# Mutating a nanobody against a KTSC domain-containing protein

The target was a KTSC domain-containing protein from Flavobacteriales, possibly represented here by a single domain. The site comprised several β-strands and adjoining loops, with a mixture of charged, polar and hydrophobic side chains. The binder was a 120-residue nanobody (VHH).

Target sequence: MTRIITDYLLEWNISSKSGKIILKFTSAGSEEIMEDLDYETFTALANVLGKGKAKYDSNDNSIYNVAP

Starting nanobody: QVQLQESGGGSVQAGGSLRLSCVASGSNFIFDSMDWYRQAPGKQRELVAGILSDGLADYGDFVKGRFTISRDNAKNTVYLQMDSLKPEDTAVYYCAAERKRRTLVYDTYWGHGTQVTVSS

Predicted complex (target, then binder):
């Protein structure tokens, strides 16, 4: 299932050196939470999310940009 | 006070079509998203479709291709065109809308629902 990411939160914990990302979708109360992300994964995902609108595909666990 | 009112529900034979509408009143802003949900007796409420203010739309996997969501921001209205209806589409259909207040904090508004019944 693919879902449009309508909002997100990026959080880096300085002490544990790990990232957390919360994704929100179109459906009310719909969220995906990714915790304990290492630096490489966190920064790669933050970069994709920061470039524009994105979708999450739960079938292949991927995040990709959507053309405007 | 924001209120959502659905209309266009009713009874139809399998293979038929219905067009649902949902009008928002009491708001002076454009919602960030407007959505359709459905709930059949004994089942959990499930997303049918959602649409952002710029027209970008999402669909539940099993309804994609038969249903089309659209919105008219000037009228604060969202539509659901339902074609090729099946008996399993029988449910109460709900309109929902969201307004972003801040990151991950939203006001959510729900309509009262409209019954859709599809007979074989």
């Amino acid at each position: 299932m693919t879902r449009i990411i309508t909002d997100y939160l990026l959080e880096w914990n300085i002490s544990s050196k790990s990232g957390k990302i919360i994704l929100k979708f179109t459906s009310a109360g719909s969220e995906e939470i990714m915790e304990d992300l290492d630096y490489e994964t966190f920064t790669a995902l933050a970069n994709v999310l920061g470039k524009g609108k994105a979708k999450y595909d739960s079938n292949d666990n991927s995040i990709y940009n959507v053309a405007p | 006070q924001v209120q959502l009112q659905e209309s266009g529900g009713g009874s139809v034979q399998a293979g038929g079509s219905l067009r649902l509408s949902c009008v928002a009143s009491g708001s002076n802003f454009i919602f960030d998203s407007m959505d359709w949900y459905r709930q059949a007796p004994g089942k959990q409420r499930e997303l049918v479709a959602g649409i952002l203010s710029d027209g970008l739309a999402d669909y539940g996997d099993f309804v994609k291709g038969r249903f089309t969501i659209s919105r008219d921001n000037a009228k604060n209205t969202v539509y659901l065109q339902m074609d090729s209806l099946k008996p399993e589409d029988t449910a109460v259909y709900y309109c929902a809308a969201e307004r972003k207040r801040r990151t991950l904090v939203y006001d959510t508004y729900w309509g009262h629902g409209t019954q859709v019944t599809v007979s074989s």

All structures and binding outcomes were computed, and none was measured. Numbering is sequential along each chain and follows no antibody scheme. Each design was built on and compared with the baseline, the best design up to that point.

## 1. E98R

In the binder's CDR3, Glu98 formed a salt bridge with target Lys24 and lay against Ala28. With E98R, predicted binding was much weaker, and no reliable complex emerged. Reversing the charge probably turned the attraction to target Lys24 into repulsion.

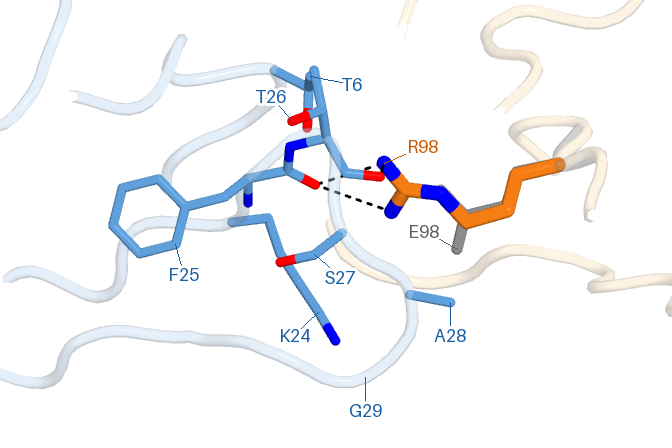
E98R near target Lys24 and Ala28, with the old side chain in gray, the new one in orange and target residues in blue. Here and below, any dashes link polar atoms that lie close in one sampled model; a bond that most other predictions lack is treated as absent in the text.

## 2. Y106I

Binder Tyr106, also in CDR3, rested against target Asp7 and Lys24 and hydrogen-bonded to Asp7. Y106I caused predicted affinity to fall sharply, leaving the binding mode uncertain. Isoleucine has neither a flat ring nor a hydrogen-bond donor in its side chain, and both may have mattered here.

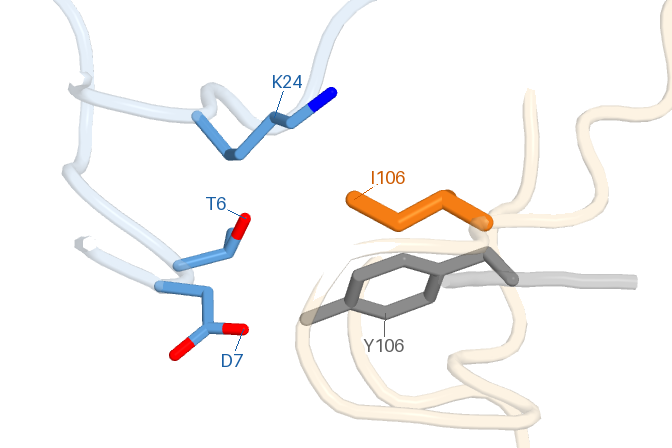
Y106I beside target Thr6, Asp7 and Lys24.

## 3. A57F

Ala57, in the binder's CDR2, only grazed target Ile4. A57F was predicted to be neutral. The phenylalanine made marginal contact with target Ile4 and Lys55, suggesting that its added bulk stayed largely outside the interface.

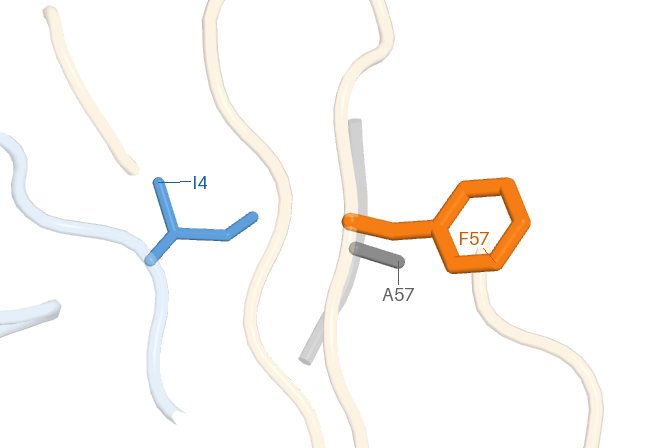
A57F with target Ile4.

## 4. D58S

Binder Asp58, in CDR2, lay against target Arg3 and Ile4, forming a salt bridge with the former and a hydrogen bond to the backbone of the latter. D58S left predicted binding essentially unchanged.

Serine lost both polar interactions and sat against target Ile4 and Lys55. Nearby contacts shifted: binder Leu56 reached target Val66, for example, while binder Tyr37 lost its packing against target Ser27. Either the gains offset the losses or the salt bridge had contributed little.

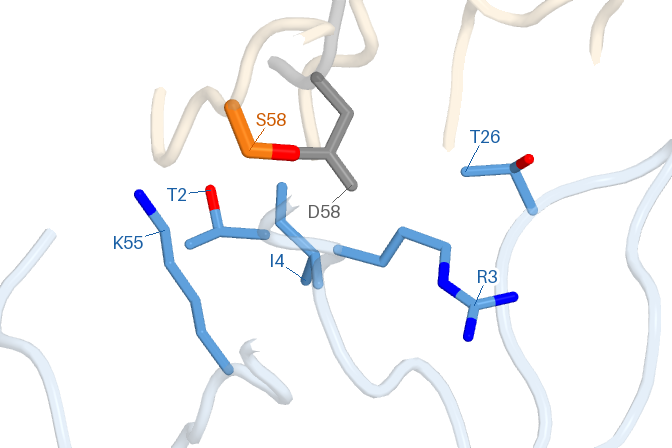
D58S near target Arg3, Ile4 and Lys55.

## 5. D35Q/D58L/Y106F

This design combined D35Q, at a CDR1 position that brushed target Thr26, with D58L and Y106F. The binder's Asp58 had bonded to target Arg3 and Ile4, and its Tyr106 to target Asp7. The combination was computed to be unfavorable.

Binder Gln35 remained peripheral, Leu58 kept only its packing against target Ile4, and Phe106 contacted target Asp7 and Lys24 without a hydrogen bond. Since serine had been tolerated at position 58, the missing tyrosine hydroxyl was a plausible cause, but no mutation was isolated.

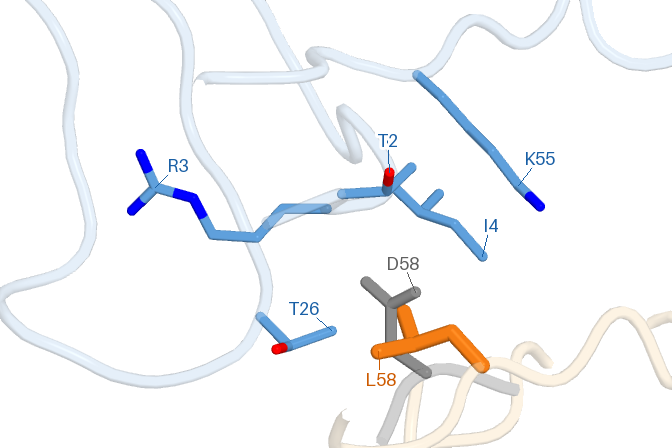
D58L near target Arg3 and Ile4.

## 6. D54R/L104S/T108D

D54R replaced a CDR2 aspartate paired with target Lys53. In CDR3, L104S replaced a leucine that contacted target Asp7, Tyr8, Leu9 and Ile22 and hydrogen-bonded to Asp7 through its backbone. T108D altered a residue just within reach of target Ala28.

Predicted binding was far weaker, and the complex could not be modelled with confidence. Repulsion from target Lys53 and loss of hydrophobic packing were both possible causes.

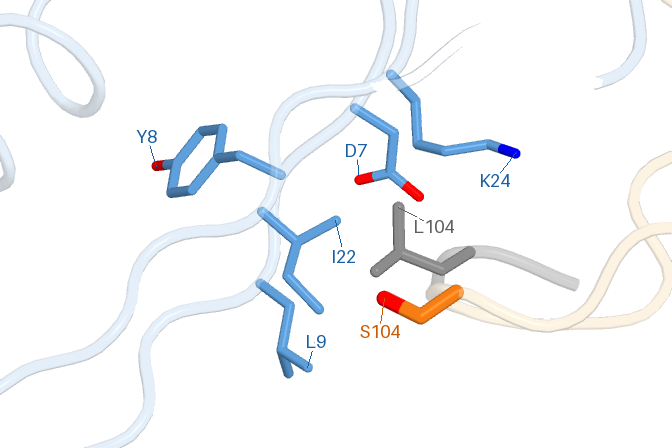
L104S with target Asp7, Tyr8, Leu9, Ile22 and Lys24.

## 7. L52Q/L104I/Y106P

L52Q changed a CDR2 leucine lying against target Thr6 and Lys53. It was combined with L104I, at the patch around target Leu9 and Ile22, and Y106P, at the ring contacting target Asp7 and Lys24. Together they were predicted to be strongly deleterious, and no dependable pose was obtained.

Losing the ring could have sufficed, as with Y106I, and proline also constrains the backbone. The effects of the other two mutations could not be separated.

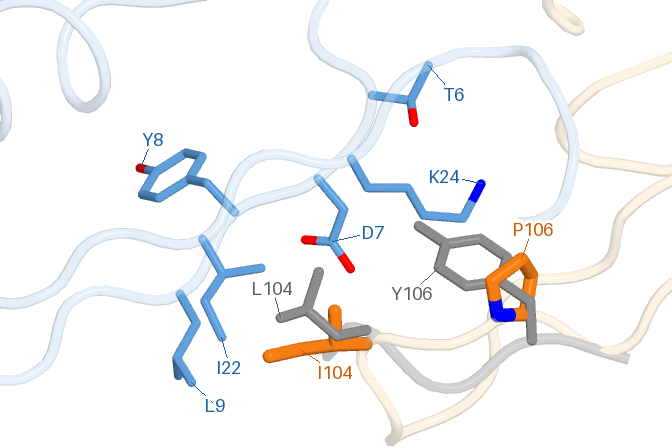
L104I and Y106P near target Asp7, Leu9, Ile22 and Lys24, with the variant overlaid on the earlier design's pose.

## 8. D35E

Binder Asp35, in CDR1, made only glancing contact with target Thr26. With D35E, predicted affinity rose, and this design became the baseline. Glu35 now packed against that threonine, probably because its extra methylene extended its reach while preserving the charge.

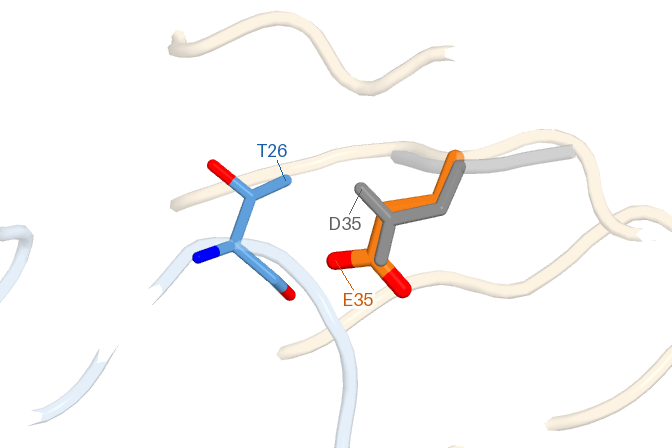
D35E beside target Thr26.

## 9. R102H

Arg102, in the binder's CDR3, lay at the fringe of target Asp7. R102H made no appreciable difference to predicted binding. Histidine was similarly remote, consistent with a position contributing little despite the nearby negative charge.

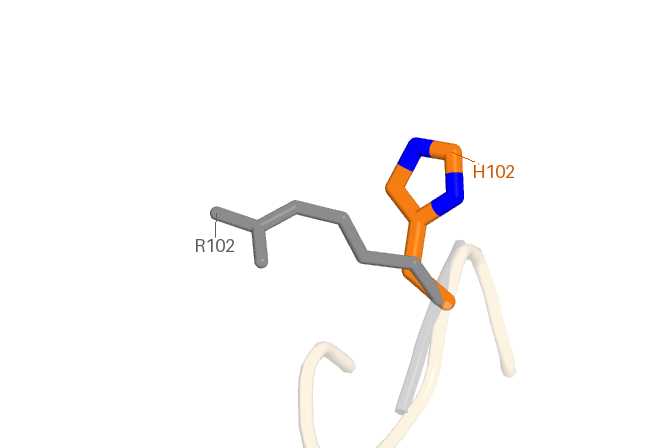
R102H, with no target residue close enough to be drawn.

## 10. L104N

L104N changed only the binder leucine that lay against target Asp7, Tyr8, Leu9 and Ile22. The design scored far below the baseline in predicted binding and had no well-defined pose. Asparagine is close to leucine in size but polar, so this patch probably required a nonpolar partner. The earlier design containing L104S fitted that interpretation.

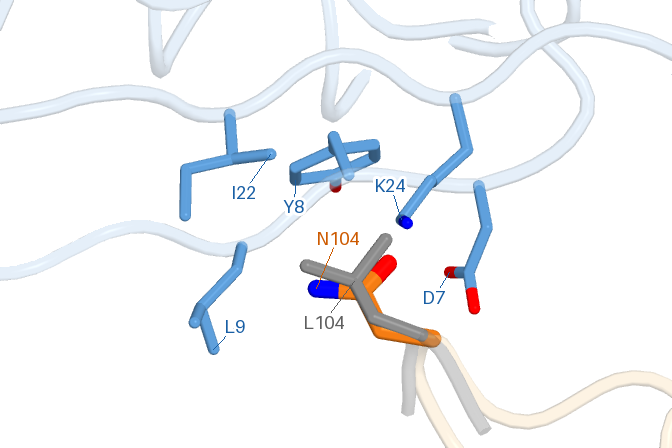
L104N near target Tyr8, Leu9 and Ile22.

## 11. Y106G

Y106G removed the binder side chain that contacted target Lys24 and hydrogen-bonded to Asp7. Predicted affinity fell steeply, and the nanobody could not be placed reliably. Glycine offered no replacement for the ring and may also have loosened CDR3.

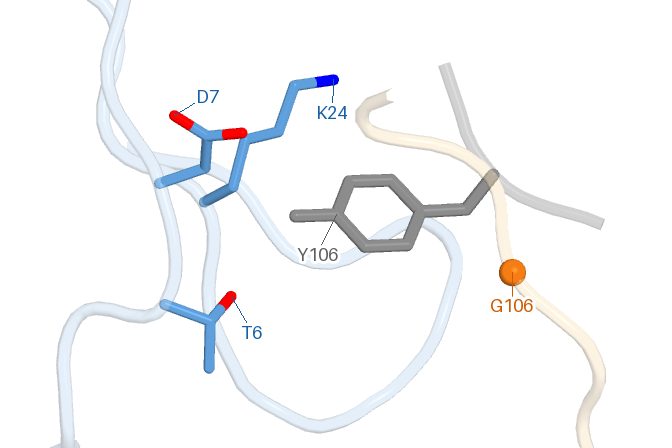
Y106G with target Thr6, Asp7 and Lys24.

## 12. E98A/T103P/Y106W

This design altered the binder's CDR3 at Glu98, paired with target Lys24; Thr103, resting on target Leu9; and Tyr106, contacting target Asp7 and Lys24. Predicted binding of E98A/T103P/Y106W was weaker than that of the baseline.

Binder Ala98 lost the salt bridge, and Pro103 only skimmed target Asp7, Tyr8 and Leu9. Binder Trp106 kept the tyrosine's interactions and added target Thr6, while binder Glu35 gained hydrogen bonds to target Ser27. The losses at positions 98 and 103 may have outweighed these gains.

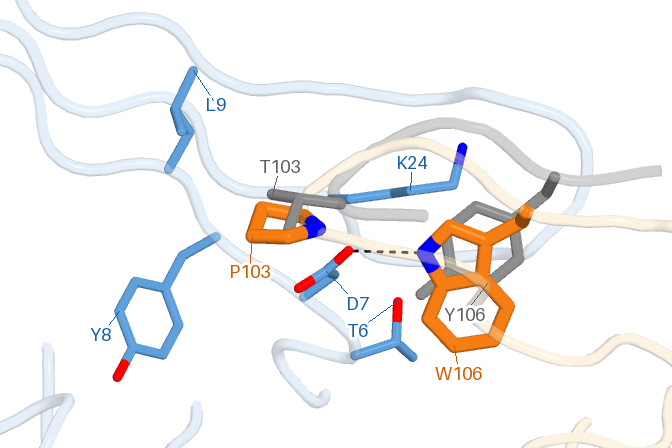
Y106W and T103P near target Thr6, Asp7, Tyr8, Leu9 and Lys24.

## 13. T103I

Binder Thr103 sat against target Leu9. The T103I design scored level with the baseline in predicted binding. Isoleucine preserved the contact, and binder Asp58 gained a hydrogen bond to target Thr26. Greater hydrophobicity at position 103 apparently offered no advantage.

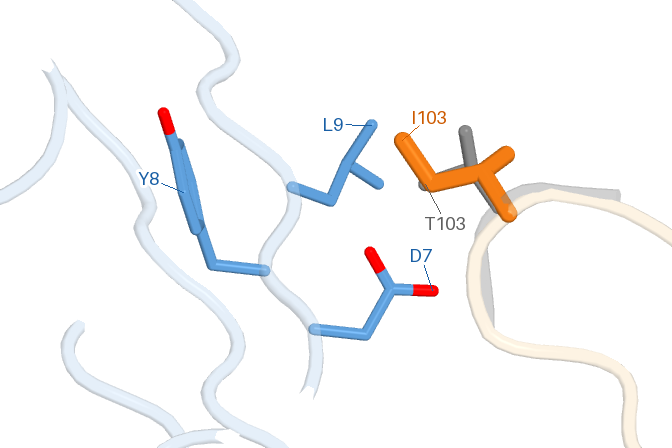
T103I beside target Asp7, Tyr8 and Leu9.

## 14. Y106W

Y106W was next made alone, replacing the binder tyrosine that contacted target Asp7 and Lys24. It was predicted to be beneficial and was carried forward with D35E.

Tryptophan retained both contacts and the hydrogen bond to target Asp7, and also reached Thr6. Binder Lys100 gained packing against target Asp7. The indole probably helped by providing a broader aromatic surface while keeping a donor, its NH group. This result also placed the loss in design 12 with E98A, T103P or both.

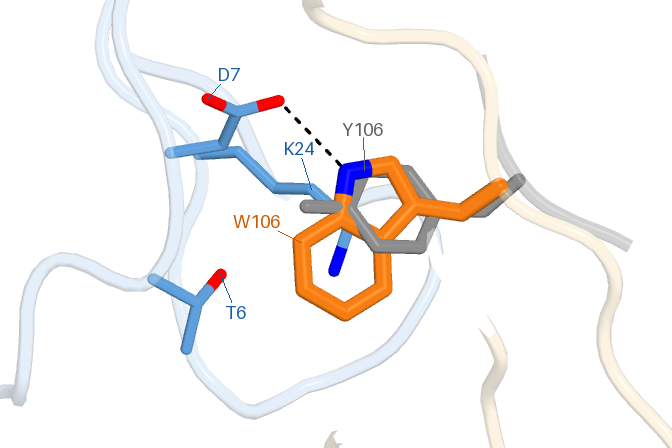
Y106W with target Thr6, Asp7 and Lys24.

## 15. T103V

T103V exchanged the hydroxyl of binder Thr103, which lay against target Leu9, for a methyl group. The computed effect on binding was negligible. Valine kept the contact, although binder Leu104 lost its packing against target Tyr8. As with isoleucine, the threonine hydroxyl appeared dispensable.

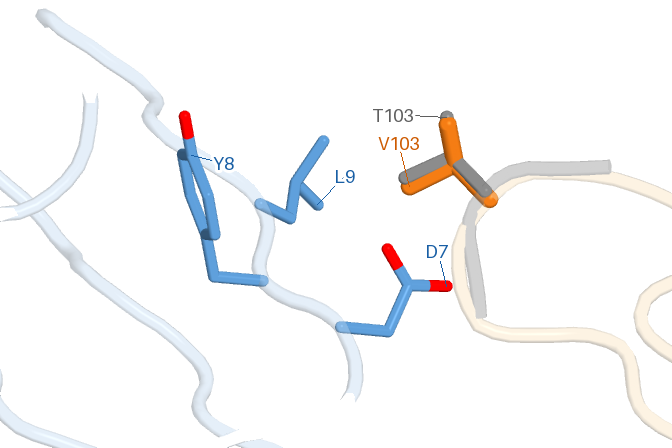
T103V near target Asp7, Tyr8 and Leu9.

## 16. L56Y/A57I/T108V

In the baseline's CDR2, Leu56 contacted target Ile4 and Lys53, while Ala57 grazed Ile4 and Lys55. Binder Thr108, in CDR3, brushed target Ala28. L56Y/A57I/T108V was computed to be favorable, and all three mutations joined the baseline.

Binder Tyr56 extended its contacts to target Val66, Val108 packed against target Ala28, and Ile57 stayed peripheral. Binder Asp58 also gained packing and a hydrogen bond with target Thr26, while binder Asp61 lost contact with target Met1. Added nonpolar contact at positions 56 and 108 was a plausible explanation, although none of these mutations was tested alone.

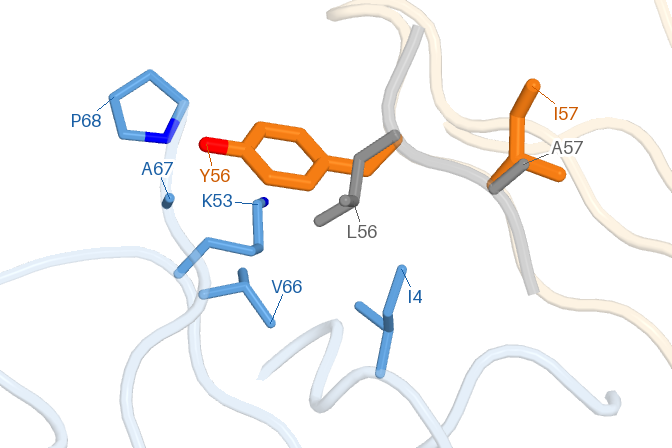
L56Y and A57I near target Ile4, Lys53 and Val66.

## 17. S33R/E35R/R102G

S33R and E35R changed CDR1 residues that lightly touched target Thr26, with binder Glu35 also skimming target Ala28. R102G removed a CDR3 side chain at the edge of target Asp7. Predicted affinity fell markedly, and no credible pose was found.

The slight contacts of the original residues did not explain so large a loss. Two bulky, positive arginines may have crowded the interface near target Lys24, or glycine may have disturbed CDR3.

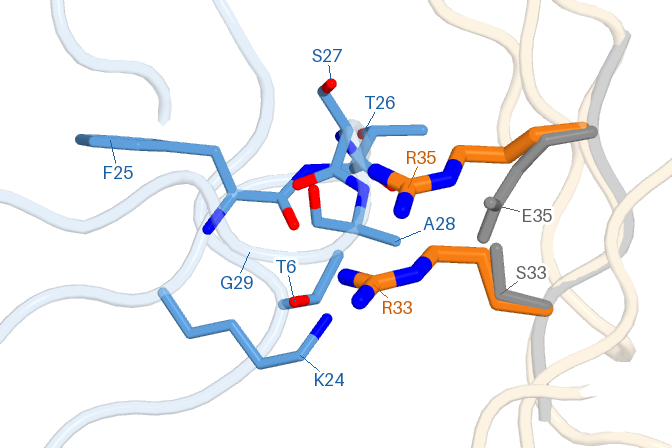
E35R and S33R near target Lys24, Thr26 and Ala28, with the variant overlaid on the earlier design's pose.

## Overall result

Design 16 was the best overall, carrying D35E/L56Y/A57I/Y106W/T108V. Its predicted binding was far stronger than that of the starting nanobody, and its interface was modelled with confidence.

Final nanobody: QVQLQESGGGSVQAGGSLRLSCVASGSNFIFDSMEWYRQAPGKQRELVAGILSDGYIDYGDFVKGRFTISRDNAKNTVYLQMDSLKPEDTAVYYCAAERKRRTLVWDVYWGHGTQVTVSS

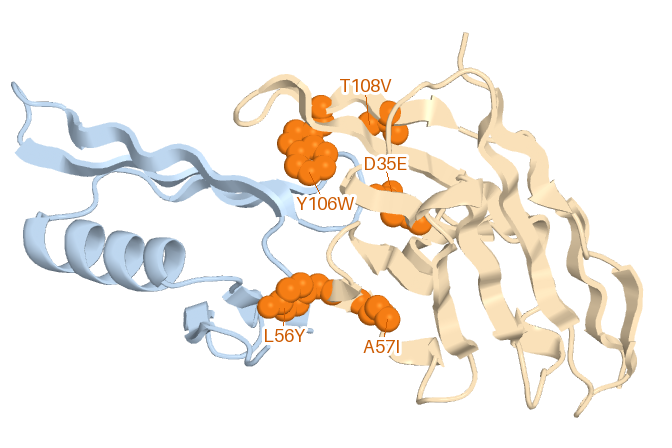
The final complex, with the target in pale blue, the binder in pale orange and side chains that differ from the start as orange spheres.

## What the predictions favored

The clearest preferences lay in the binder's CDR3. The predictions favored leucine at 104 against target Tyr8, Leu9 and Ile22, and glutamate at 98 opposite target Lys24. At 106 they favored an aromatic residue able to donate a hydrogen bond to target Asp7, with tryptophan ahead of tyrosine.

Around this core, glutamate was preferred to aspartate at binder position 35, and Tyr56, Ile57 and Val108 were favored as a group. The final model also retained salt bridges from binder Asp54 to target Lys53 and from binder Lys100 to target Asp7. Binder Leu52 lay against target Thr6 and Lys53, and the framework residues Tyr37 and Leu47 against target Ser27. None of these retained contacts was tested in isolation. Binder positions 57, 58, 102 and 103 tolerated the single substitutions tried.

The predictions argued against a positive charge at binder position 98, a polar side chain at 104 and loss of the ring at 106. With less certainty, because the evidence came from combined mutations, they also disfavored arginine at 33, 35 and 54.